Biochemist: The target is a bacterial cupin type-2 domain-containing protein, and the site is a strand surface rich in nonpolar side chains, bordered by charged and polar ones. How does a 79-residue minibinder cover the greasy part while accommodating its rim?

The target sequence: MKERLTMTTAQAAIAASGDERYGVLLRRGTLELGCYAPRCNDPQQPHEQDELYIVQAGHGTFVVADQRQPFEPGEALFVPAGVTHRFEDFSDDFCAWVVFYGPAGGESDAACEPE

The starting binder: GKLILIRQKDFRYKSKKSGTDVFVRVSLYRSADKKKKEEAAAFILDINGNRLSIPHKDKKAFEHLLLLAEVIILIFENN

Backbone model:
Amino acid sequence: MKERLTMTTAQAAIAASGDERYGVLLRRGTLELGCYAPRCNDPQQPHEQDELYIVQAGHGTFVVADQRQPFEPGEALFVPAGVTHRFEDFSDDFCAWVVFYGPAGGESDAACEPE
Amino acid sequence: GKLILIRQKDFRYKSKKSGTDVFVRVSLYRSADKKKKEEAAAFILDINGNRLSIPHKDKKAFEHLLLLAEVIILIFENN
Repeated sequence: MKERLTMTTAQAAIAASGDERYGVLLRRGTLELGCYAPRCNDPQQPHEQDELYIVQAGHGTFVVADQRQPFEPGEALFVPAGVTHRFEDFSDDFCAWVVFYGPAGGESDAACEPE
Repeated sequence: GKLILIRQKDFRYKSKKSGTDVFVRVSLYRSADKKKKEEAAAFILDINGNRLSIPHKDKKAFEHLLLLAEVIILIFENN
């Protein structure tokens, strides 16, 4: 995986997708990397795969399973498969890298901790 | 079971918004099963002490988390 991940390539991916808010940059196996840049509201539906956001720009509130938390650039936000979530009250410049991975329905949590 | 470190990558950069240093550590672990399939794996992402842990135990957990780790590393390489 040697693609350049810049705001220019992210904007081009969104434009090419026909979706004003989401564009795919990379697919490999079960994994999809995209850029999500909603405006005004976030009408998304729960996704079948585990997903991880990396906030690239902007700030706002992230709501997952009715729990609200603020977000800032550089934060990582994990959403298990099937869990309802949305961004609220986000700035006009909000965008995030989004990674969907693994099987539909997600994977089981291990109880082990790394040393 | 015991998890062993397979991959780790560190990043340090200045936040464009705040101007403060940001430290990122990406780590990937797998079970210490010598020659058999992995039964557990964990992806750890630490951003300035805010630690996200994704521990999976399904049969293909390591291959899924390996690809996740490589993409997250790519994201921070381009930051």

Structural biologist: The structures and binding outcomes here all come from computation, with nothing measured. At the start, the binder's helix lays L68, V71, I72 and I75 across target residues including L33, L52, I54, W97 and V99. Binder H56 and H64 hydrogen-bond to target Y101 and E107, respectively.

Biochemist: The first trial is E77K, at a helix position with no steady target contact. Would it likely compromise the binder's hold?

Structural biologist: Unlikely; the predicted hold tightens. K77 has no steady contact either, though binder P55 gains a backbone hydrogen bond to target D109 and other contacts nearby rearrange. Reversing the charge might suit a target rich in acidic residues, but no direct contact explains the gain. E77K becomes the working design.

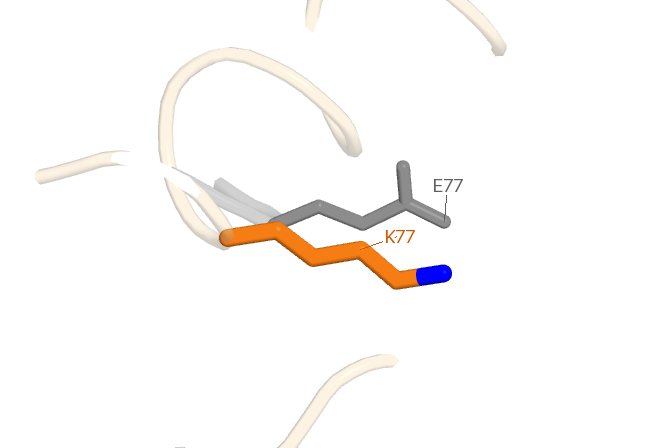
E77K, with no target residue close enough to draw; in the close-ups, old side chains are gray, new ones orange and target residues blue. Here and below, any dashes link polar atoms that lie close in one sampled model; a bond that most other predictions lack is treated as absent in the text.

Biochemist: Binder H64 rests against target G102 and hydrogen-bonds to E107. Does H64Y make the association less stable?

Structural biologist: Yes, much less stable in the prediction. Tyrosine touches target T30, G102 and P103 but lacks the bond to E107, and binder P55 and K57 lose backbone hydrogen bonds. The larger ring may fit poorly against this loop. H64 stays.

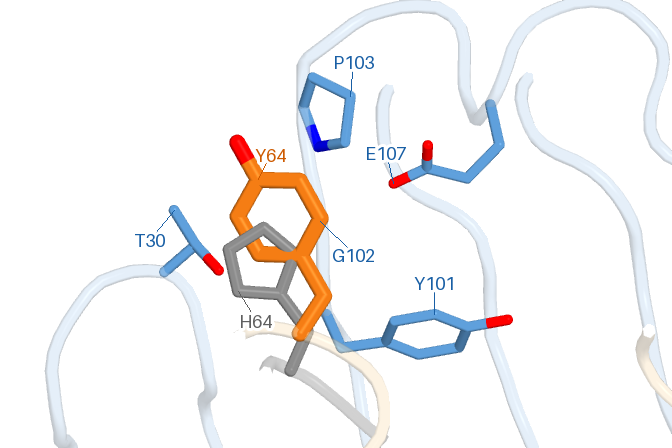
H64Y beside target T30, Y101, G102, P103 and E107.

Biochemist: Binder P55, in a strand, lies against target D109 and C112 and has that backbone bond to D109. What does P55S do to binding?

Structural biologist: Decline, and a large predicted one. No reliable bound arrangement emerges, so there are no new contacts to interpret. Proline's ring may help shape the strand in this setting, and the working design keeps it.

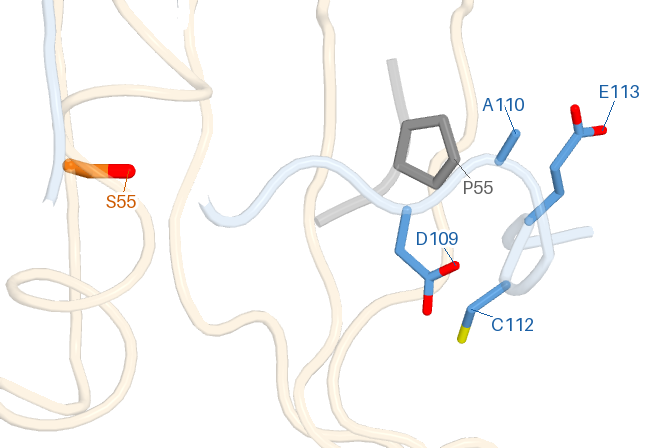
P55S laid onto the earlier design's pose, near target D109, A110, C112 and E113.

Biochemist: Binder I72 sits on target L52 and I54. Would I72L loosen the hold?

Structural biologist: Probably not; the modelled hold stays about the same. Leucine touches the same pair, suggesting that this patch accepts either branching pattern at this size. I72 remains.

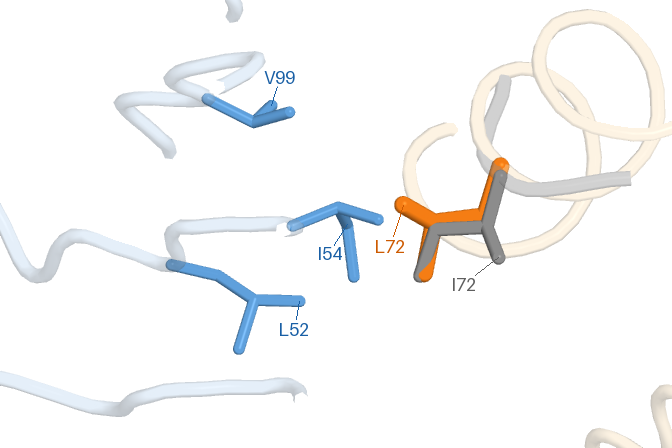
I72L with target L52, I54 and V99.

Biochemist: Next is L45P+H56Y+L74M+N78D. Binder L45 grazes target L52 and A76, while H56 hydrogen-bonds to Y101 and touches E107 and S108. Binder L74 meets target M1 and L5, and N78 meets T6. Is the association destabilized?

Structural biologist: Yes, the predicted stability falls sharply. The binder shifts, and P45 has no steady contact. Y56 hydrogen-bonds to target D50 and Y101, M74 keeps only L5, and D78 reaches R4 and L5. Proline could disrupt its strand by removing a backbone hydrogen-bond donor, but the blame cannot be assigned to one substitution. None is kept.

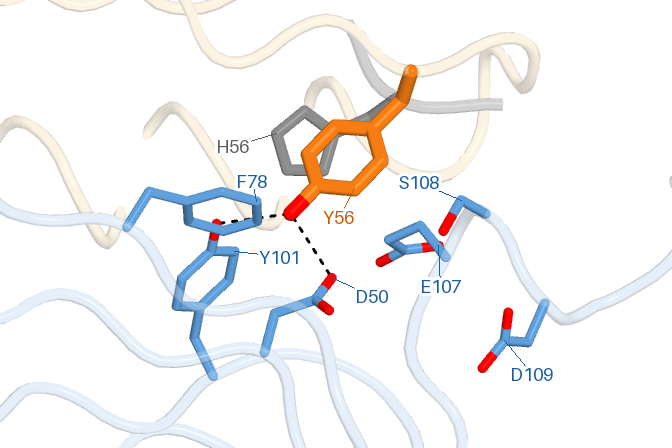
H56Y among target D50, F78, Y101, E107, S108 and D109.

Biochemist: Back to binder P55, against target D109 and C112. What is the verdict on P55L?

Structural biologist: Decline, again large in the prediction. Leucine retains contact with target C112 but not D109, and binder K57 loses its backbone bond to E107. With the surrounding residues as they are, proline may position this stretch better than serine or leucine. The working design is unchanged.

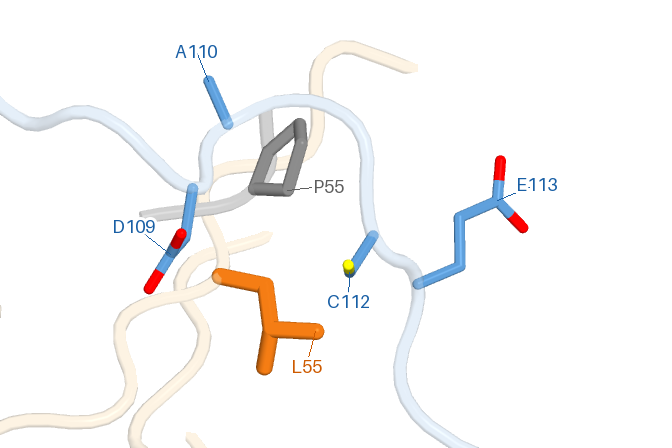
P55L near target D109, A110, C112 and E113.

Biochemist: Would I72F, replacing the isoleucine on target L52 and I54, compromise the hold?

Structural biologist: Yes, likely by a great deal. Phenylalanine keeps both contacts and adds target V99, but touching more need not mean fitting better. Since leucine is tolerated, I infer that the rigid ring is too bulky here. I72 stays.

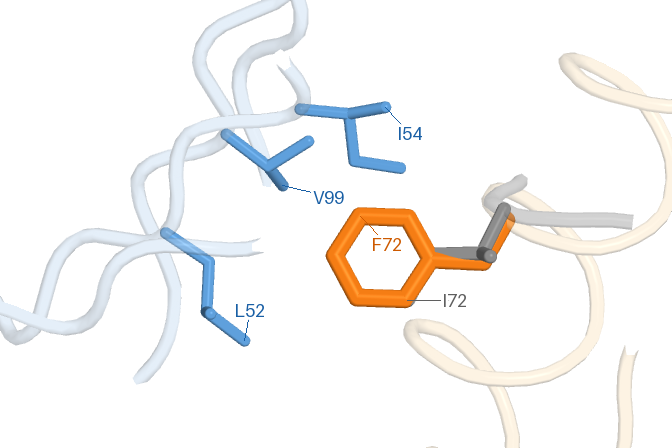
I72F with target L52, I54 and V99.

Biochemist: Binder N78, at the helix's end, touches target T6. Does N78K make the association less stable?

Structural biologist: Yes, the computed association is far less stable. Lysine contacts target L5 instead, and the binder shifts. A long, positive side chain may be unwelcome near target R4, though the contacts show no direct repulsion. It is not adopted.

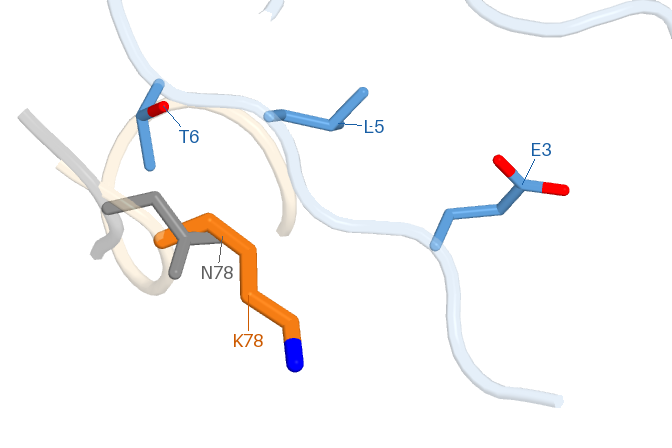
N78K beside target E3, L5 and T6.

Biochemist: Consider A42V+K57R+H64L+N78H. Binder A42 has no steady contact, and K57 touches target E107 and D109, with a backbone bond to E107. Binder H64 meets target G102 and E107, and N78 meets T6. The binding consequence?

Structural biologist: Decline, predicted to be severe. The model cannot place this binder with confidence. Leucine cannot supply histidine's side-chain hydrogen bond, but any of the substitutions could contribute. The whole set is dropped.

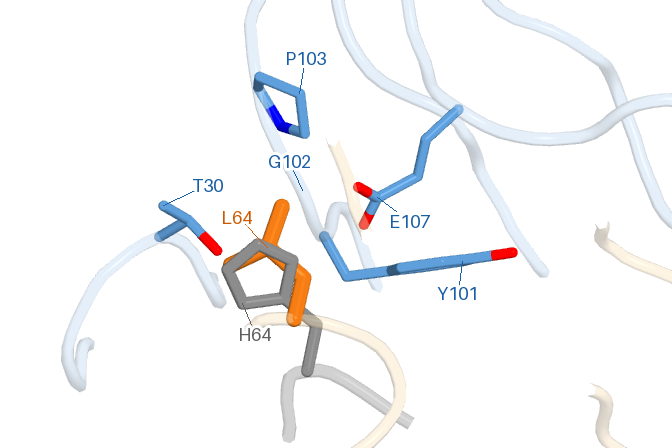
H64L laid onto the earlier design's pose, near target T30, Y101, G102, P103 and E107.

Biochemist: Now P55L+D58S+F76Y+N78D. Binder P55 contacts target D109 and C112, D58 only brushes E107, F76 rests on I54, and N78 touches T6. Would this combination weaken the hold?

Structural biologist: Unlikely; the hold is predicted to tighten. S58 hydrogen-bonds to target E107, while D78 forms a salt bridge with R4 and a hydrogen bond to the L5 backbone. L55 has no steady contact, and Y76 just skims target I54. Removing a negative charge beside E107 and adding one beside R4 both make chemical sense, but neither is isolated here. P55L is harmful alone, so its effect either depends on context or is outweighed. All four join E77K in the working design.

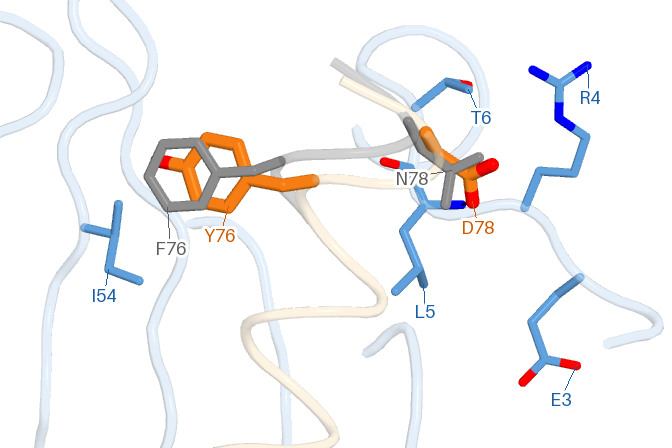
N78D and F76Y with target E3, R4, L5, T6 and I54.

Biochemist: Binder D21 is in a strand, with no steady target contact. Does D21R destabilize the association?

Structural biologist: No, predicted stability is about the same. Arginine also makes no steady contact, and the small rearrangements around binder K57 and S58 bring no net benefit. Adding positive charge is apparently not enough in itself. D21 stays.

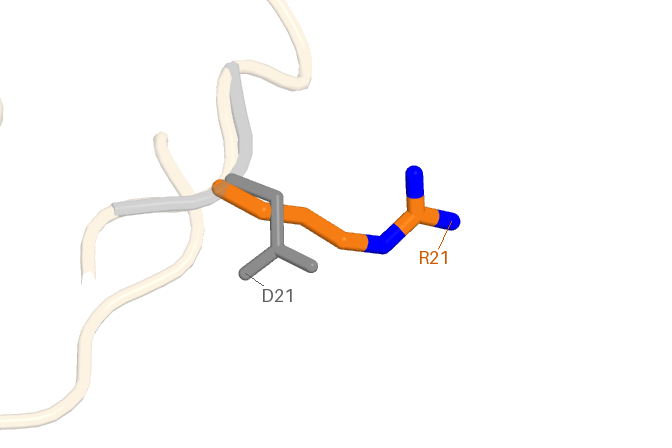
D21R, with no target residue close enough to draw.

Biochemist: Binder D78 pairs with target R4 and hydrogen-bonds to the L5 backbone. What verdict describes the effect of D78N on binding?

Structural biologist: None, or next to none, in the prediction. Asparagine only grazes target L5 and T6, while binder N79 picks up T6 and a hydrogen bond to the M7 backbone. That may compensate for the lost salt bridge. It also suggests that N78D alone does not explain the combination's gain. The working design keeps D78.

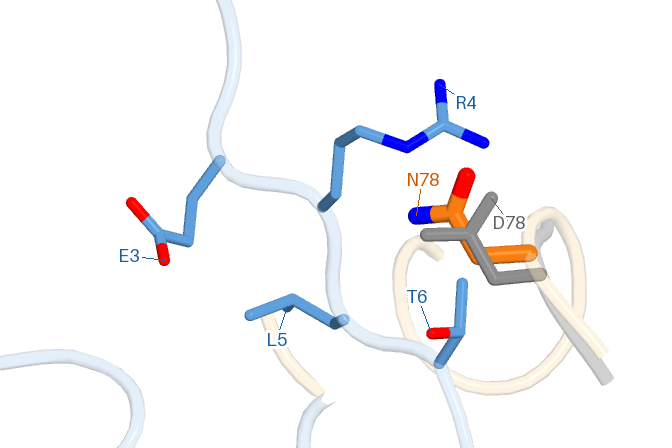
D78N beside target E3, R4, L5 and T6.

Biochemist: Binder A61, in the helix, touches target E107. Would A61Y compromise the hold?

Structural biologist: Unlikely; the hold probably stays much as it is. Tyrosine adds target Y101 and P103, and binder H56 gains a hydrogen bond to E107 as H64 loses its own. The gains and losses may cancel, and that particular H64 bond seems replaceable. A61 is retained.

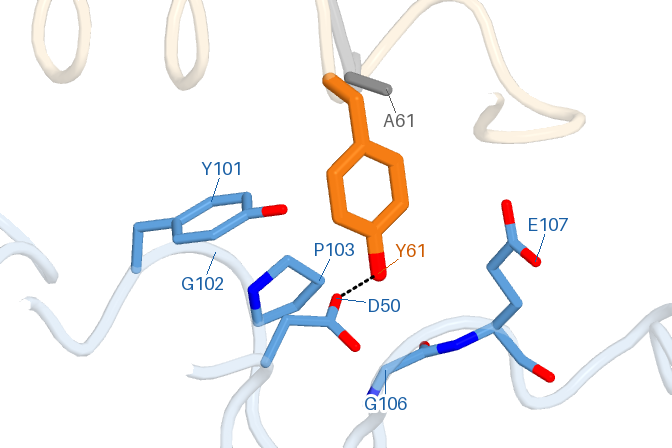
A61Y among target D50, Y101, G102, P103, G106 and E107.

Biochemist: Take L45A+I47M+I72V+D78P. Binder L45 lightly touches target L52, I54 and A76, I47 lies on I54 and G74, I72 on I54, and D78 engages R4 and L5. Does the association become less stable?

Structural biologist: Yes, far less by prediction, with no dependable bound arrangement. Shrinking two nonpolar side chains could leave gaps, and proline could distort the helix's end, but these effects cannot be separated. Nothing carries forward.

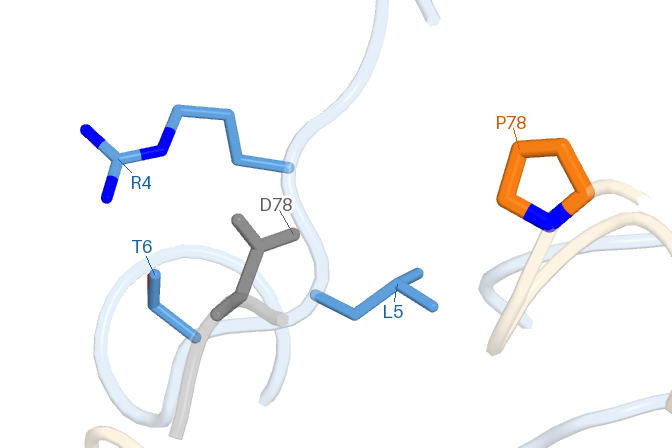
D78P laid onto the earlier design's pose, near target R4, L5 and T6.

Biochemist: What about L45W alone, replacing that light contact with target L52, I54 and A76? A verdict on binding?

Structural biologist: Decline, and a steep one as modelled. Tryptophan settles against target I54 and A76, while binder I47 loses both I54 and G74. The large ring seems to crowd its neighbor off the surface. L45 stays.

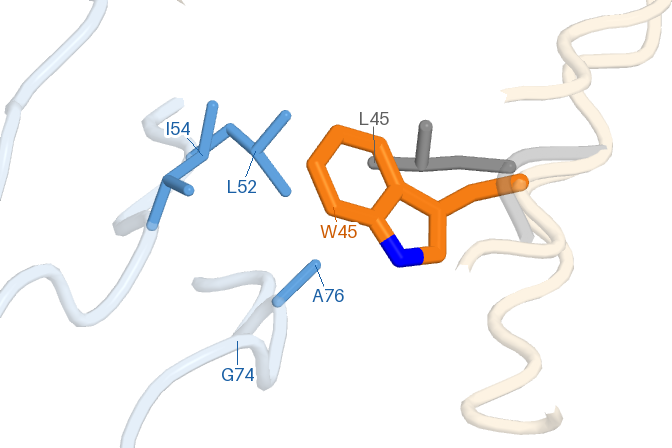
L45W with target L52, I54, G74 and A76.

Biochemist: Binder L65 lies against target Y101. Would L65F be likely to weaken the hold?

Structural biologist: Yes, the predicted hold weakens greatly. Phenylalanine still touches Y101, but binder I47, A61 and V71 lose contact with target I54, E107 and L26, respectively. Despite some new contacts elsewhere, the ring may disturb how the helix sits. L65 is kept.

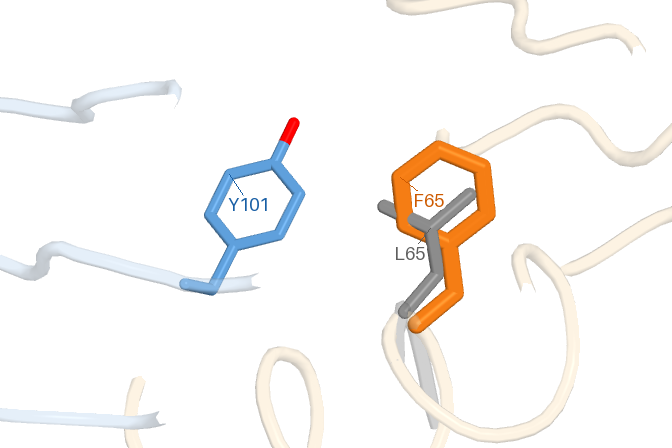
L65F beside target Y101.

Biochemist: Which design comes out best overall?

Structural biologist: The one carrying P55L+D58S+F76Y+E77K+N78D. It is predicted to bind far better than the start, with a confidently modelled interface.

Its sequence: GKLILIRQKDFRYKSKKSGTDVFVRVSLYRSADKKKKEEAAAFILDINGNRLSILHKSKKAFEHLLLLAEVIILIYKDN

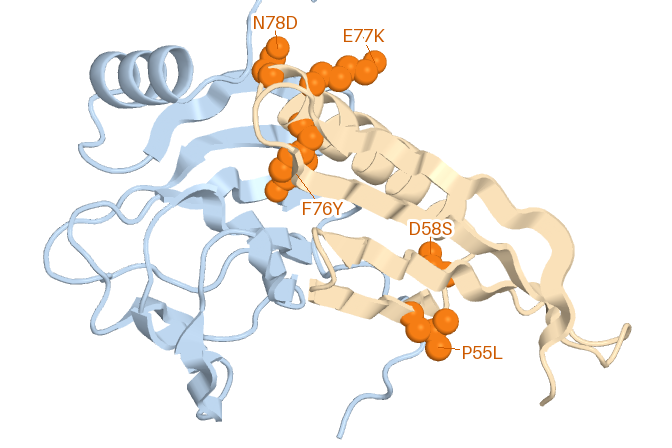
The whole final complex, with the target pale blue, the binder pale orange and side chains that differ from the start as orange spheres.

Biochemist: So what does this target want from a binder?

Structural biologist: The predictions favor aliphatic side chains over its nonpolar strands. Binder L65, L67, L68, V71, I72 and I75 cover a surface including target L31, L33, L52, I54, W97, V99 and Y101. Alongside, binder I47 meets target I54 and G74, and binder L52 and I54 meet target F78. Position 72 accepts isoleucine or leucine.

At the rim, they favor compact polar partners: binder H56 for target Y101, S58 and H64 for E107, and aspartate or asparagine at 78 near R4 and L5. Lysine is preferred to glutamate at 77, without a direct contact.

They disfavor tryptophan at binder position 45, tyrosine at 64, phenylalanine at 65 or 72, lysine at 78, and replacing P55 with serine or leucine on its own. Extra bulk is tolerated at 61, but no single swap to a larger ring improves predicted binding.